A minibinder at the strand edge of a DUF1349 protein

A tryptophan on one of the target's helices marked the site, beside a strand whose edge was open to hydrogen bonding. The target was a DUF1349 domain-containing protein from Gammaproteobacteria, and the binder had 66 residues.

Target sequence: MSGDYLPMMFDTWDTPFNQGELFLVNAMWGGDEWSVSYPGGETYRLPIPTGSKEILTLTVFHLETEGVYELRFLSASAFRVLDEGGLLDIWAEKKTEHNCFKVKGHGWSEESPVSFAMGSDDGFSYFITTSDDCVEVVCDRPPEIIFKQKLVPEVS

Starting binder: GYYPVIYGLRVKGQQLAEVRAFVERQREVRGAEVEYFIVPDPDDPEEDEDLRIYNVLIIALYPYPN

In silico complex, binder last:
Amino acid sequence: MSGDYLPMMFDTWDTPFNQGELFLVNAMWGGDEWSVSYPGGETYRLPIPTGSKEILTLTVFHLETEGVYELRFLSASAFRVLDEGGLLDIWAEKKTEHNCFKVKGHGWSEESPVSFAMGSDDGFSYFITTSDDCVEVVCDRPPEIIFKQKLVPEVS
Amino acid sequence: GYYPVIYGLRVKGQQLAEVRAFVERQREVRGAEVEYFIVPDPDDPEEDEDLRIYNVLIIALYPYPN
């Protein structure tokens, strides 16, 4: 007799920054900028804008290419930004070493079906692993990825 | 300690009850401290409150699992 459990699934999402160390520089939802940080002992607050939230823009820095990239998600229906410690279910099943991938059937989709109801044709979300916080985005299409500039660290 | 999670959602008004239920599950099942905001999307011309888009920002502080 087959079980009722459906396994977590992963799919390939190719990006220029799939290998090597990736940092989350900034996130902008609509026209509002905010950086994700843990609360320092006081209530963590973000201003709530009144404008459209149709575009989510992530800015990342990729050490191996020394590149700053923007990822622009048009019409993302949901996203979350969190520390890797909140993603133990994903890490237990993930087999790829890529920073970016698609995932389906994980804890978030089971806990929050409403996050996936409007914006995902196949039930997968786009997942970005960074050295800071990870970002997961529910969107019916991949983001536009734009190379912004090269940043070369100082060498002593 | 605690770690923060920020969620952003774009949902229809009829889905707001499910969003609130999700928040309560984070509080009661996961032990999270949660603050959230629900704002109608100003660019959506839809007048039916059940069908119009709302933007939801959720800030949750989860205890680390032991």

That tryptophan, Trp108, lay against the binder's Tyr7. Ile6, Gly8 and Arg10, in the binder's first strand, made backbone hydrogen bonds to the target's Val81, Phe79 and Ser77, while the binder's helix covered target residues around Glu111 and Val114. All structures were computed, and every change in binding reflects a prediction model's assessment of the interface, not a measurement. Each mutant was built from and compared with the baseline, the best design up to that point.

1. Substituting Ile6 to Val, Arg10 to Tyr and Val11 to Phe was predicted to diminish binding. Val6 kept its backbone bond but lost contact with the target's Trp34 and Val36. Tyr10 hydrogen-bonded to the target's Glu54, and Phe11 found no lasting partner. The helix also lost contacts with the target's Ser112 and Val114, and no single cause stood out.

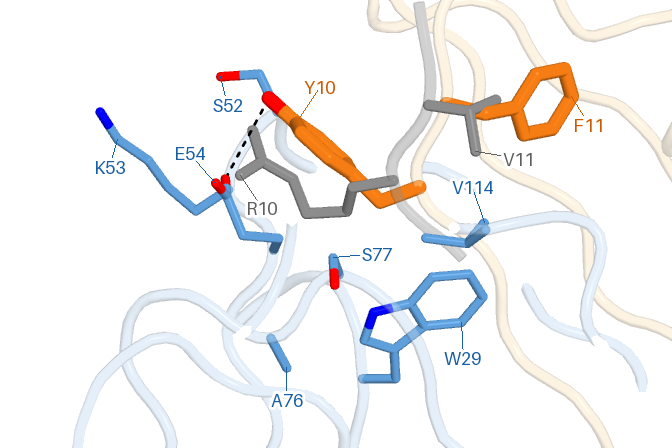
Arg10 to Tyr and Val11 to Phe near target Lys53, Glu54, Ser77 and Val114, with old side chains gray, new ones orange and target residues blue. Throughout, dashed lines are the polar contacts of just the one model drawn; the description keeps to bonds found in a majority of the models.

2. With Val5 to Tyr, Gly8 to Ile and Glu18 to Val, predicted binding diminished sharply. The mutant could not be placed reliably on the target. Val5 had rested on the target's Leu82 and Glu18 on its Val114, while Gly8 had paired with its Phe79. A branched side chain in place of glycine may have obstructed that pairing.

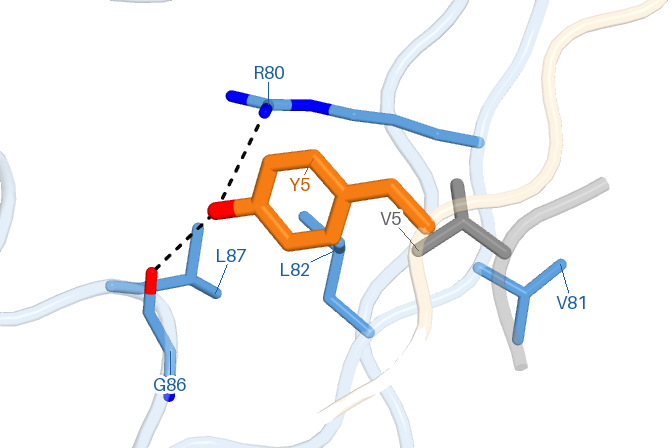
Val5 to Tyr, with target Arg80, Val81 and Leu82.

3. Leu9 to Lys, Glu35 to Asn and Phe37 to Trp together were predicted to diminish binding. Lys9 hydrogen-bonded to the target's Ser112 and Ser115, but Asn35 gave up a salt bridge to its Arg45, and Trp37 left its Ile48. The binder's Arg30 also lost its bridge to target Glu111. The new polar bonds apparently did not repay these losses.

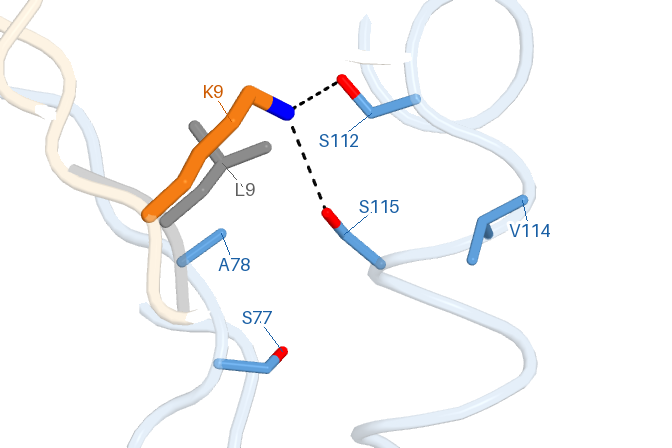
Leu9 to Lys, with target Ser112, Val114 and Ser115.

4. The mutant carrying Tyr7 to Asn and Ile53 to Leu was expected to show diminished binding. It adopted a different pose, with Asn7 against the target's Ala27, Met28 and Trp29 instead of Arg80 and Trp108. Since Ile53 had hardly reached the target, the loss of the tyrosine ring was the likelier cause.

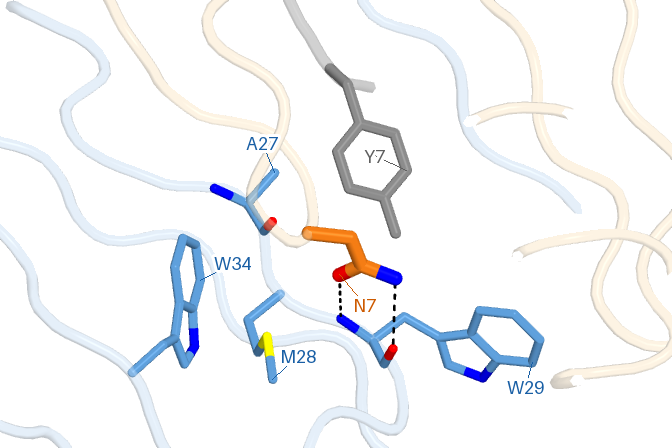
Tyr7 to Asn beside target Ala27, Met28 and Trp29, with the old binder laid onto the new pose.

5. Combining Ile6 to Val, Gly8 to Glu and Leu9 to Phe was predicted to diminish binding greatly. The strand slipped by two residues: Val6 now paired with the target's Phe79 and Glu8 with its Ser77, while Phe9 lay on its Val114 and Ser115. The slip suggested that the original register had no room for a side chain at position 8.

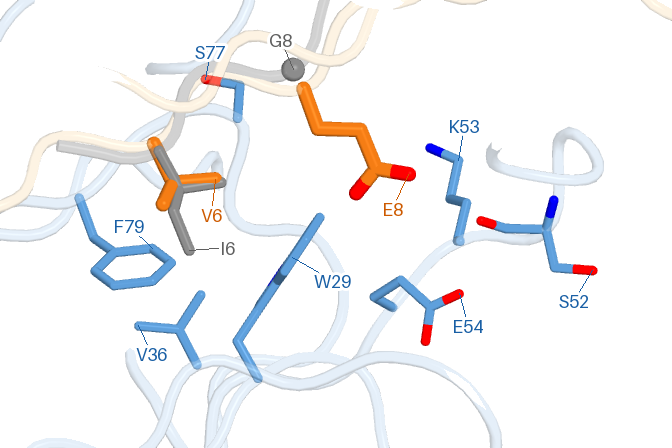
Ile6 to Val and Gly8 to Glu near target Trp29, Ser77 and Phe79, with the old binder laid onto the new pose.

6. Gly8 to Lys, Gln15 to Leu and Ile53 to Met brought a steep drop in predicted binding. No dependable complex emerged. Gln15 had touched the target's Val114 and Met118, but the common thread was Gly8: branched, acidic and basic replacements had each accompanied a large loss, pointing to size more than charge.

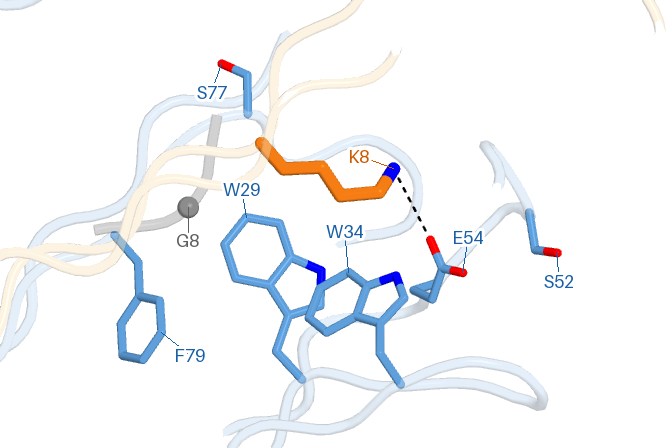
Gly8 to Lys, with target Trp29, Trp34, Ser77 and Phe79.

7. Val5 to Ile, Tyr7 to Ile and Glu35 to Tyr were together predicted to diminish binding. Ile5 still met the target's Leu82, whereas Ile7 kept its Trp108 but lost Arg80. Tyr35 traded the bridge to target Arg45 for contact with Pro39. A broad ring at position 7 probably spanned its two partners better, though the lost bridge may also have mattered.

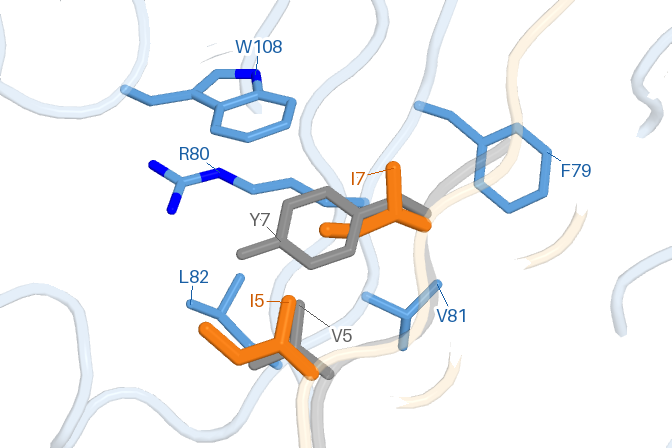
Tyr7 to Ile and Val5 to Ile, with target Arg80, Leu82 and Trp108.

8. Predicted binding was essentially unchanged by Tyr3 to Phe, Ile6 to Thr and Leu9 to Asn. Phe3 still lay on the target's Gly86, so the hydroxyl seemed dispensable. Thr6 retained only the backbone bond to target Val81, and Asn9 merely grazed the surface. Neither original aliphatic side chain appeared essential.

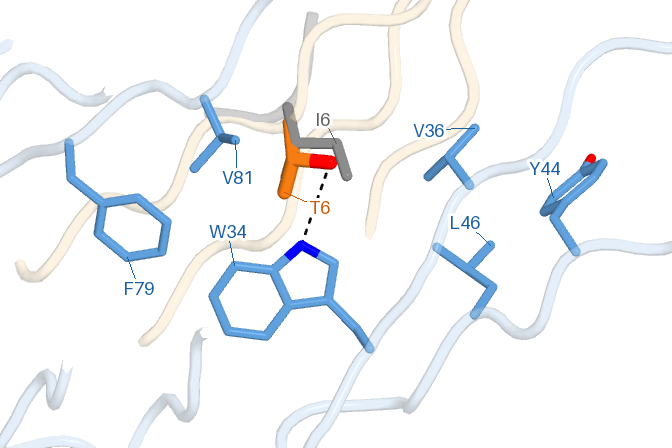
Ile6 to Thr, with target Trp34, Val36 and Val81.

9. Glu18 to Arg, Asn55 to Ser and Leu61 to Lys left predicted binding about level. Arg18 and Lys61 gave up contacts with the target's Val114 and Pro39, respectively, while Ser55, in the third strand, kept its Lys53 and added Trp29. The lost contacts were presumably peripheral or offset by gains.

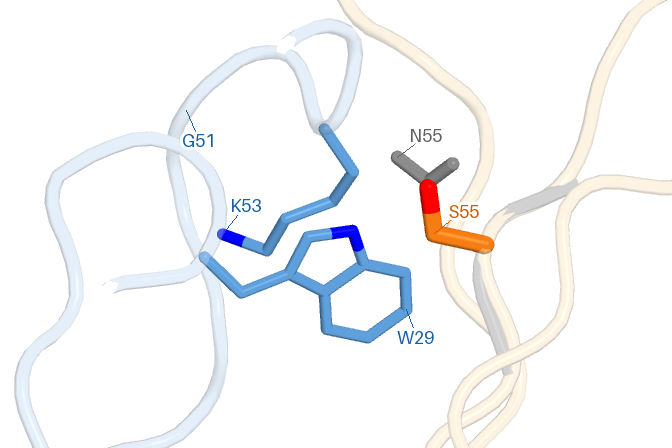
Asn55 to Ser, with target Trp29 and Lys53.

10. Val11 to Ala, Glu18 to Leu and Ile59 to Leu made little difference to computed binding. Positions 11 and 59 had scarcely touched the target, and Leu18 settled on its Pro113 in place of Val114. A hydrophobic residue at this point on the helix brought no evident advantage. The starting design remained the baseline.

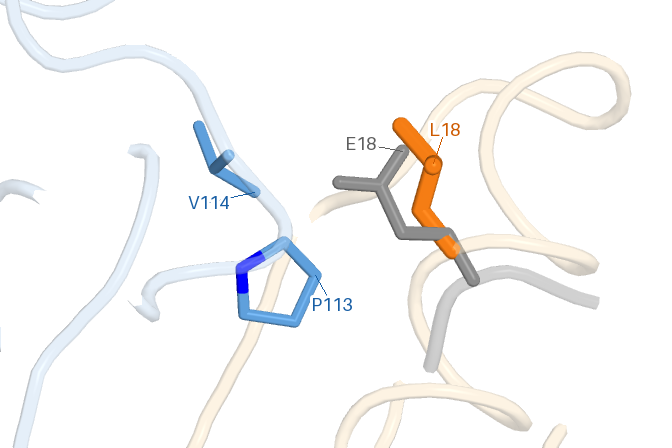
Glu18 to Leu, with target Pro113 and Val114.

11. Leu9 to Phe with Asn55 to Tyr was predicted to boost binding. Where leucine had met the target's Ser115, Phe9 nestled among its Ala78, Trp108, Pro113 and Val114, a nonpolar patch suited to an aromatic ring. Tyr55 moved from the target's Lys53 onto Trp29. Either ring could have contributed; unlike mutant 5, this one kept Gly8 beside Phe9. It became the baseline.

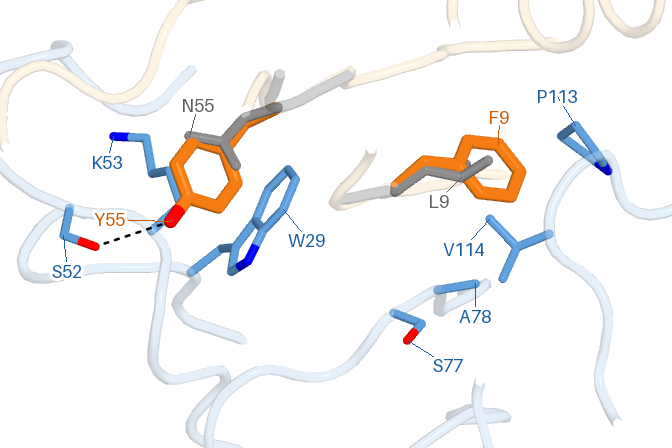
Leu9 to Phe and Asn55 to Tyr, with target Trp29, Ala78, Pro113 and Val114.

12. Pro4 to Arg, Glu18 to Ala and Val39 to Glu boosted predicted binding. Arg4 lost proline's contact with the target's Tyr38, and Ala18 only brushed its Pro113. Glu39, in the second strand, formed a salt bridge to target Lys53 that valine could not make. This was the most visible gain, though it was not isolated. All three substitutions were carried forward.

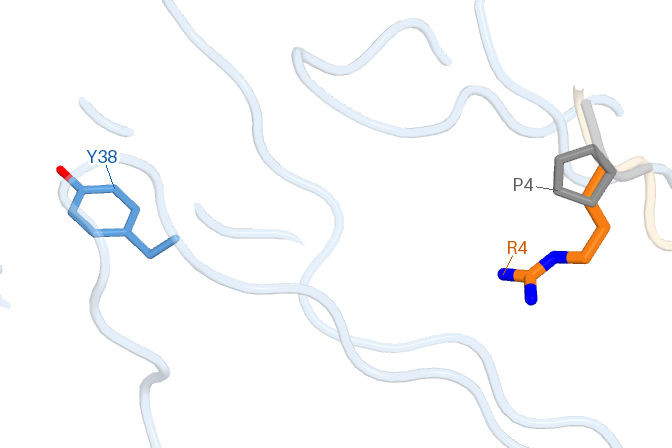
Pro4 to Arg, with target Tyr38.

13. Ile6 to Glu and Gln26 to Ile had a negligible predicted effect on binding. Glu6 lost the target's Trp34 but kept the backbone bond to its Val81, and Ile26 gave up a hydrogen bond to its Glu111. As with threonine, position 6 seemed to serve mainly through its backbone.

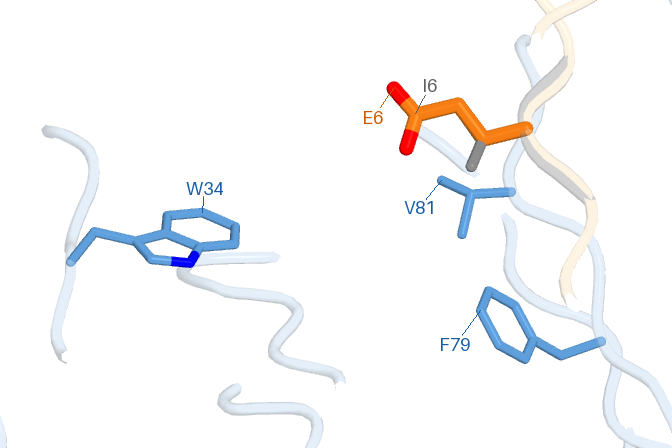
Ile6 to Glu, with target Trp34, Phe79 and Val81.

14. Reverting Arg4 to Pro, Phe9 to Leu and Glu39 to Val was predicted to diminish binding. Pro4 regained the target's Tyr38, but Leu9 held only its Ala78 and Val114, missing Trp108 and Pro113, and Val39 abandoned the bridge to its Lys53. Proline, which has no amide hydrogen to donate, may also have suited the strand less well.

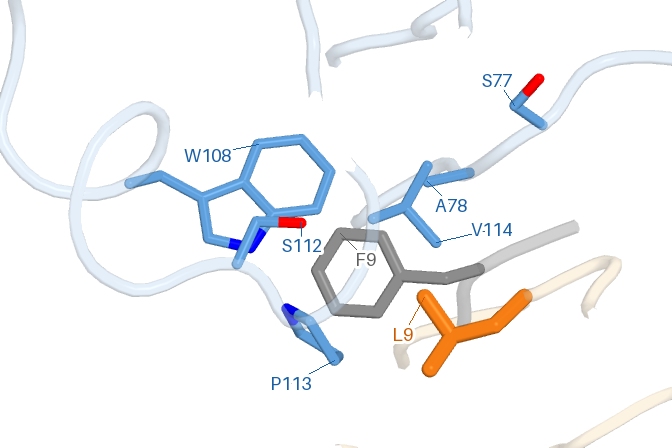
Phe9 to Leu, with target Ala78, Trp108, Pro113 and Val114.

15. With Arg4 to Gln, Phe9 to Leu and Glu28 to Arg, predicted binding held steady. Gln4 remained marginal and Arg28 stayed clear of the target. Leu9 lost the target's Trp108 and Val114, and the bridge from Glu39 to target Lys53 lapsed. Neither the ring nor the bridge therefore seemed indispensable, and contacts alone did not explain the difference from mutant 14.

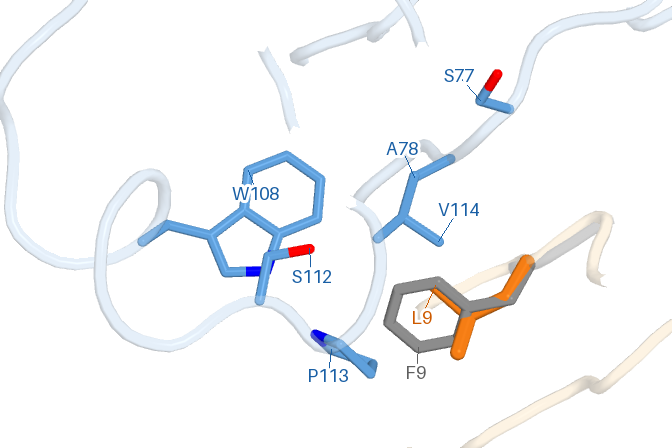
Phe9 to Leu, with target Ala78, Trp108 and Pro113.

16. Tyr3 to Ala, Glu39 to Ser and Tyr55 to Val diminished the expected binding. Ala3 no longer covered the target's Gly85 and Gly86, Ser39 could not bridge to its Lys53, and Val55 only skimmed its Trp29. The pose shifted, perhaps because shortening all three side chains removed several supports at once.

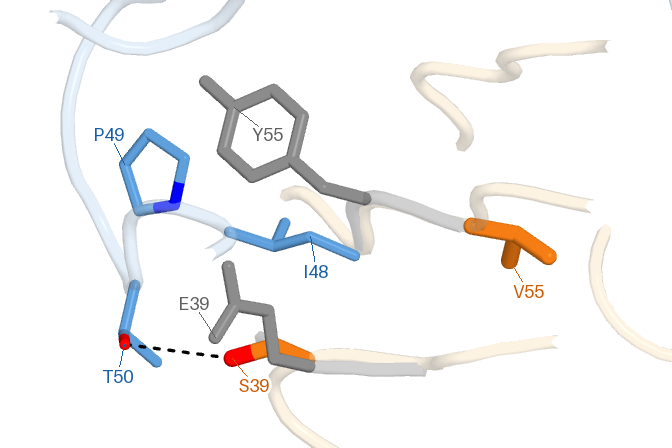
Tyr55 to Val and Glu39 to Ser, with target Ile48, Pro49 and Thr50 and the old binder laid onto the new pose.

17. Arg4 to Gln, Phe9 to Met and Arg10 to Thr were predicted to leave binding much as it was. Gln4 again made only glancing contact, and Met9 kept the target's Pro113 and Val114. Thr10 lost a salt bridge to target Glu54 but preserved the backbone bond to Ser77 and hydrogen-bonded to the backbone of Ala76, which may have compensated.

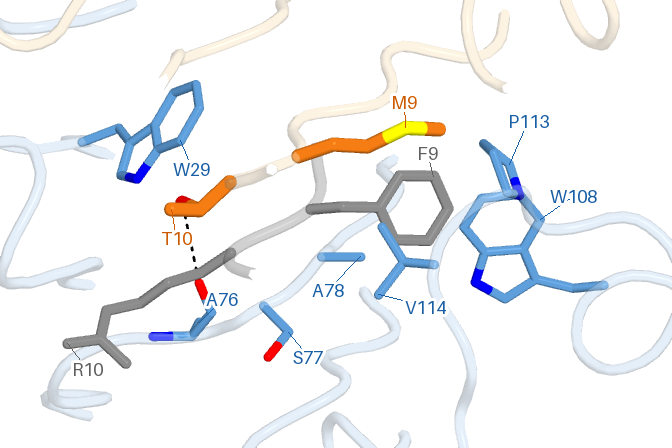
Phe9 to Met and Arg10 to Thr, with target Ala76, Ser77, Pro113 and Val114.

18. Ala18 to Glu, Asp41 to Ser and Tyr64 to Arg were predicted to boost binding. Glu18 stayed at the fringe. Ser41 removed a negative charge from beside the target's Glu54, against which the binder's Arg10 and Tyr55 now settled. Arg64 exchanged contact with target Gly85 for a salt bridge to Asp83. Both changes plausibly improved the match of charges, and the mutant became the baseline.

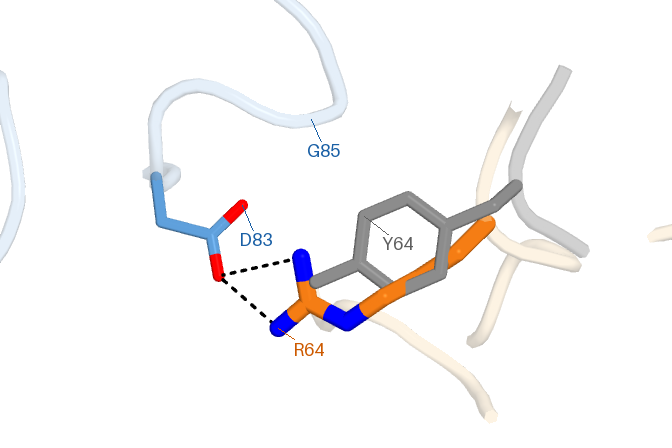
Tyr64 to Arg, with target Asp83 and Gly85.

19. Under Phe9 to Leu, Tyr55 to Asn and Arg64 to Leu, computed binding diminished. Leu9 lost the target's Trp108, Asn55 its Trp29 and Glu54, and Leu64 the bridge to its Asp83. The binder's Arg10 also lost its bridge to target Glu54. Because Leu9 had been tolerated in mutant 15, positions 55 and 64 were the likelier causes.

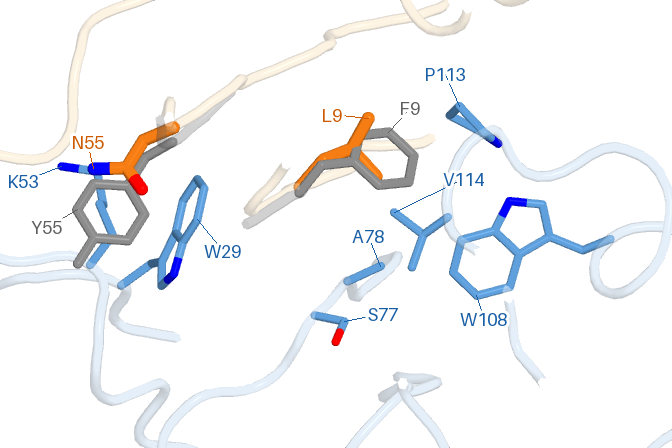
Phe9 to Leu and Tyr55 to Asn, with target Trp29, Lys53, Trp108 and Pro113.

Mutant 18 was the best design overall, with a confidently modelled interface and predicted binding far above that of the start. It carried Arg4, Phe9, Glu39, Ser41, Tyr55 and Arg64, with position 18 restored to glutamate.

Final binder: GYYRVIYGFRVKGQQLAEVRAFVERQREVRGAEVEYFIEPSPDDPEEDEDLRIYYVLIIALYPRPN

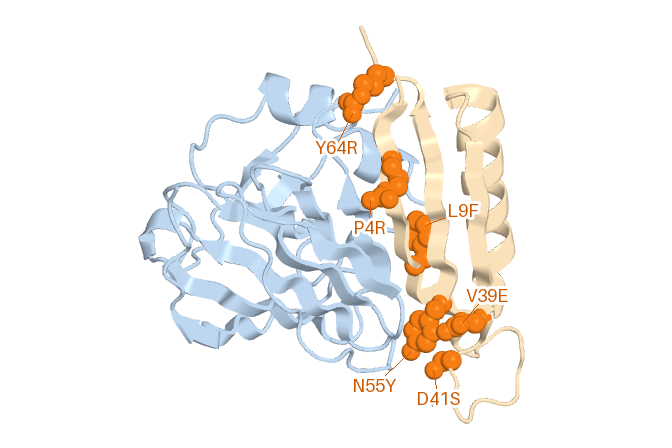
The final complex, with the target pale blue, the binder pale orange and side chains that differ from the start as orange spheres.

The predictions favored a binder strand paired with the target's Ser77, Phe79 and Val81, with glycine at position 8 and tyrosine at position 7 spanning target Arg80 and Trp108. Binder positions 6 and 10 bonded through their backbones and tolerated threonine. Phenylalanine at position 9 covered the nonpolar patch at target Trp108 and Pro113 well, although leucine and methionine could serve. The best design also set rings at position 55, against target Trp29, and at position 3, over target Gly85 and Gly86, while its helix met target Glu111 and Pro113.

Around this core, the predictions favored complementary charge: glutamate at binder position 39 for target Lys53, arginine at 64 for target Asp83, and a neutral residue at 41 near target Glu54. Since substitutions always came in groups, these preferences remained inferences. The changes to avoid were replacing Tyr7, stripping several outer rings and salt bridges together and, above all, putting a bulky side chain at position 8.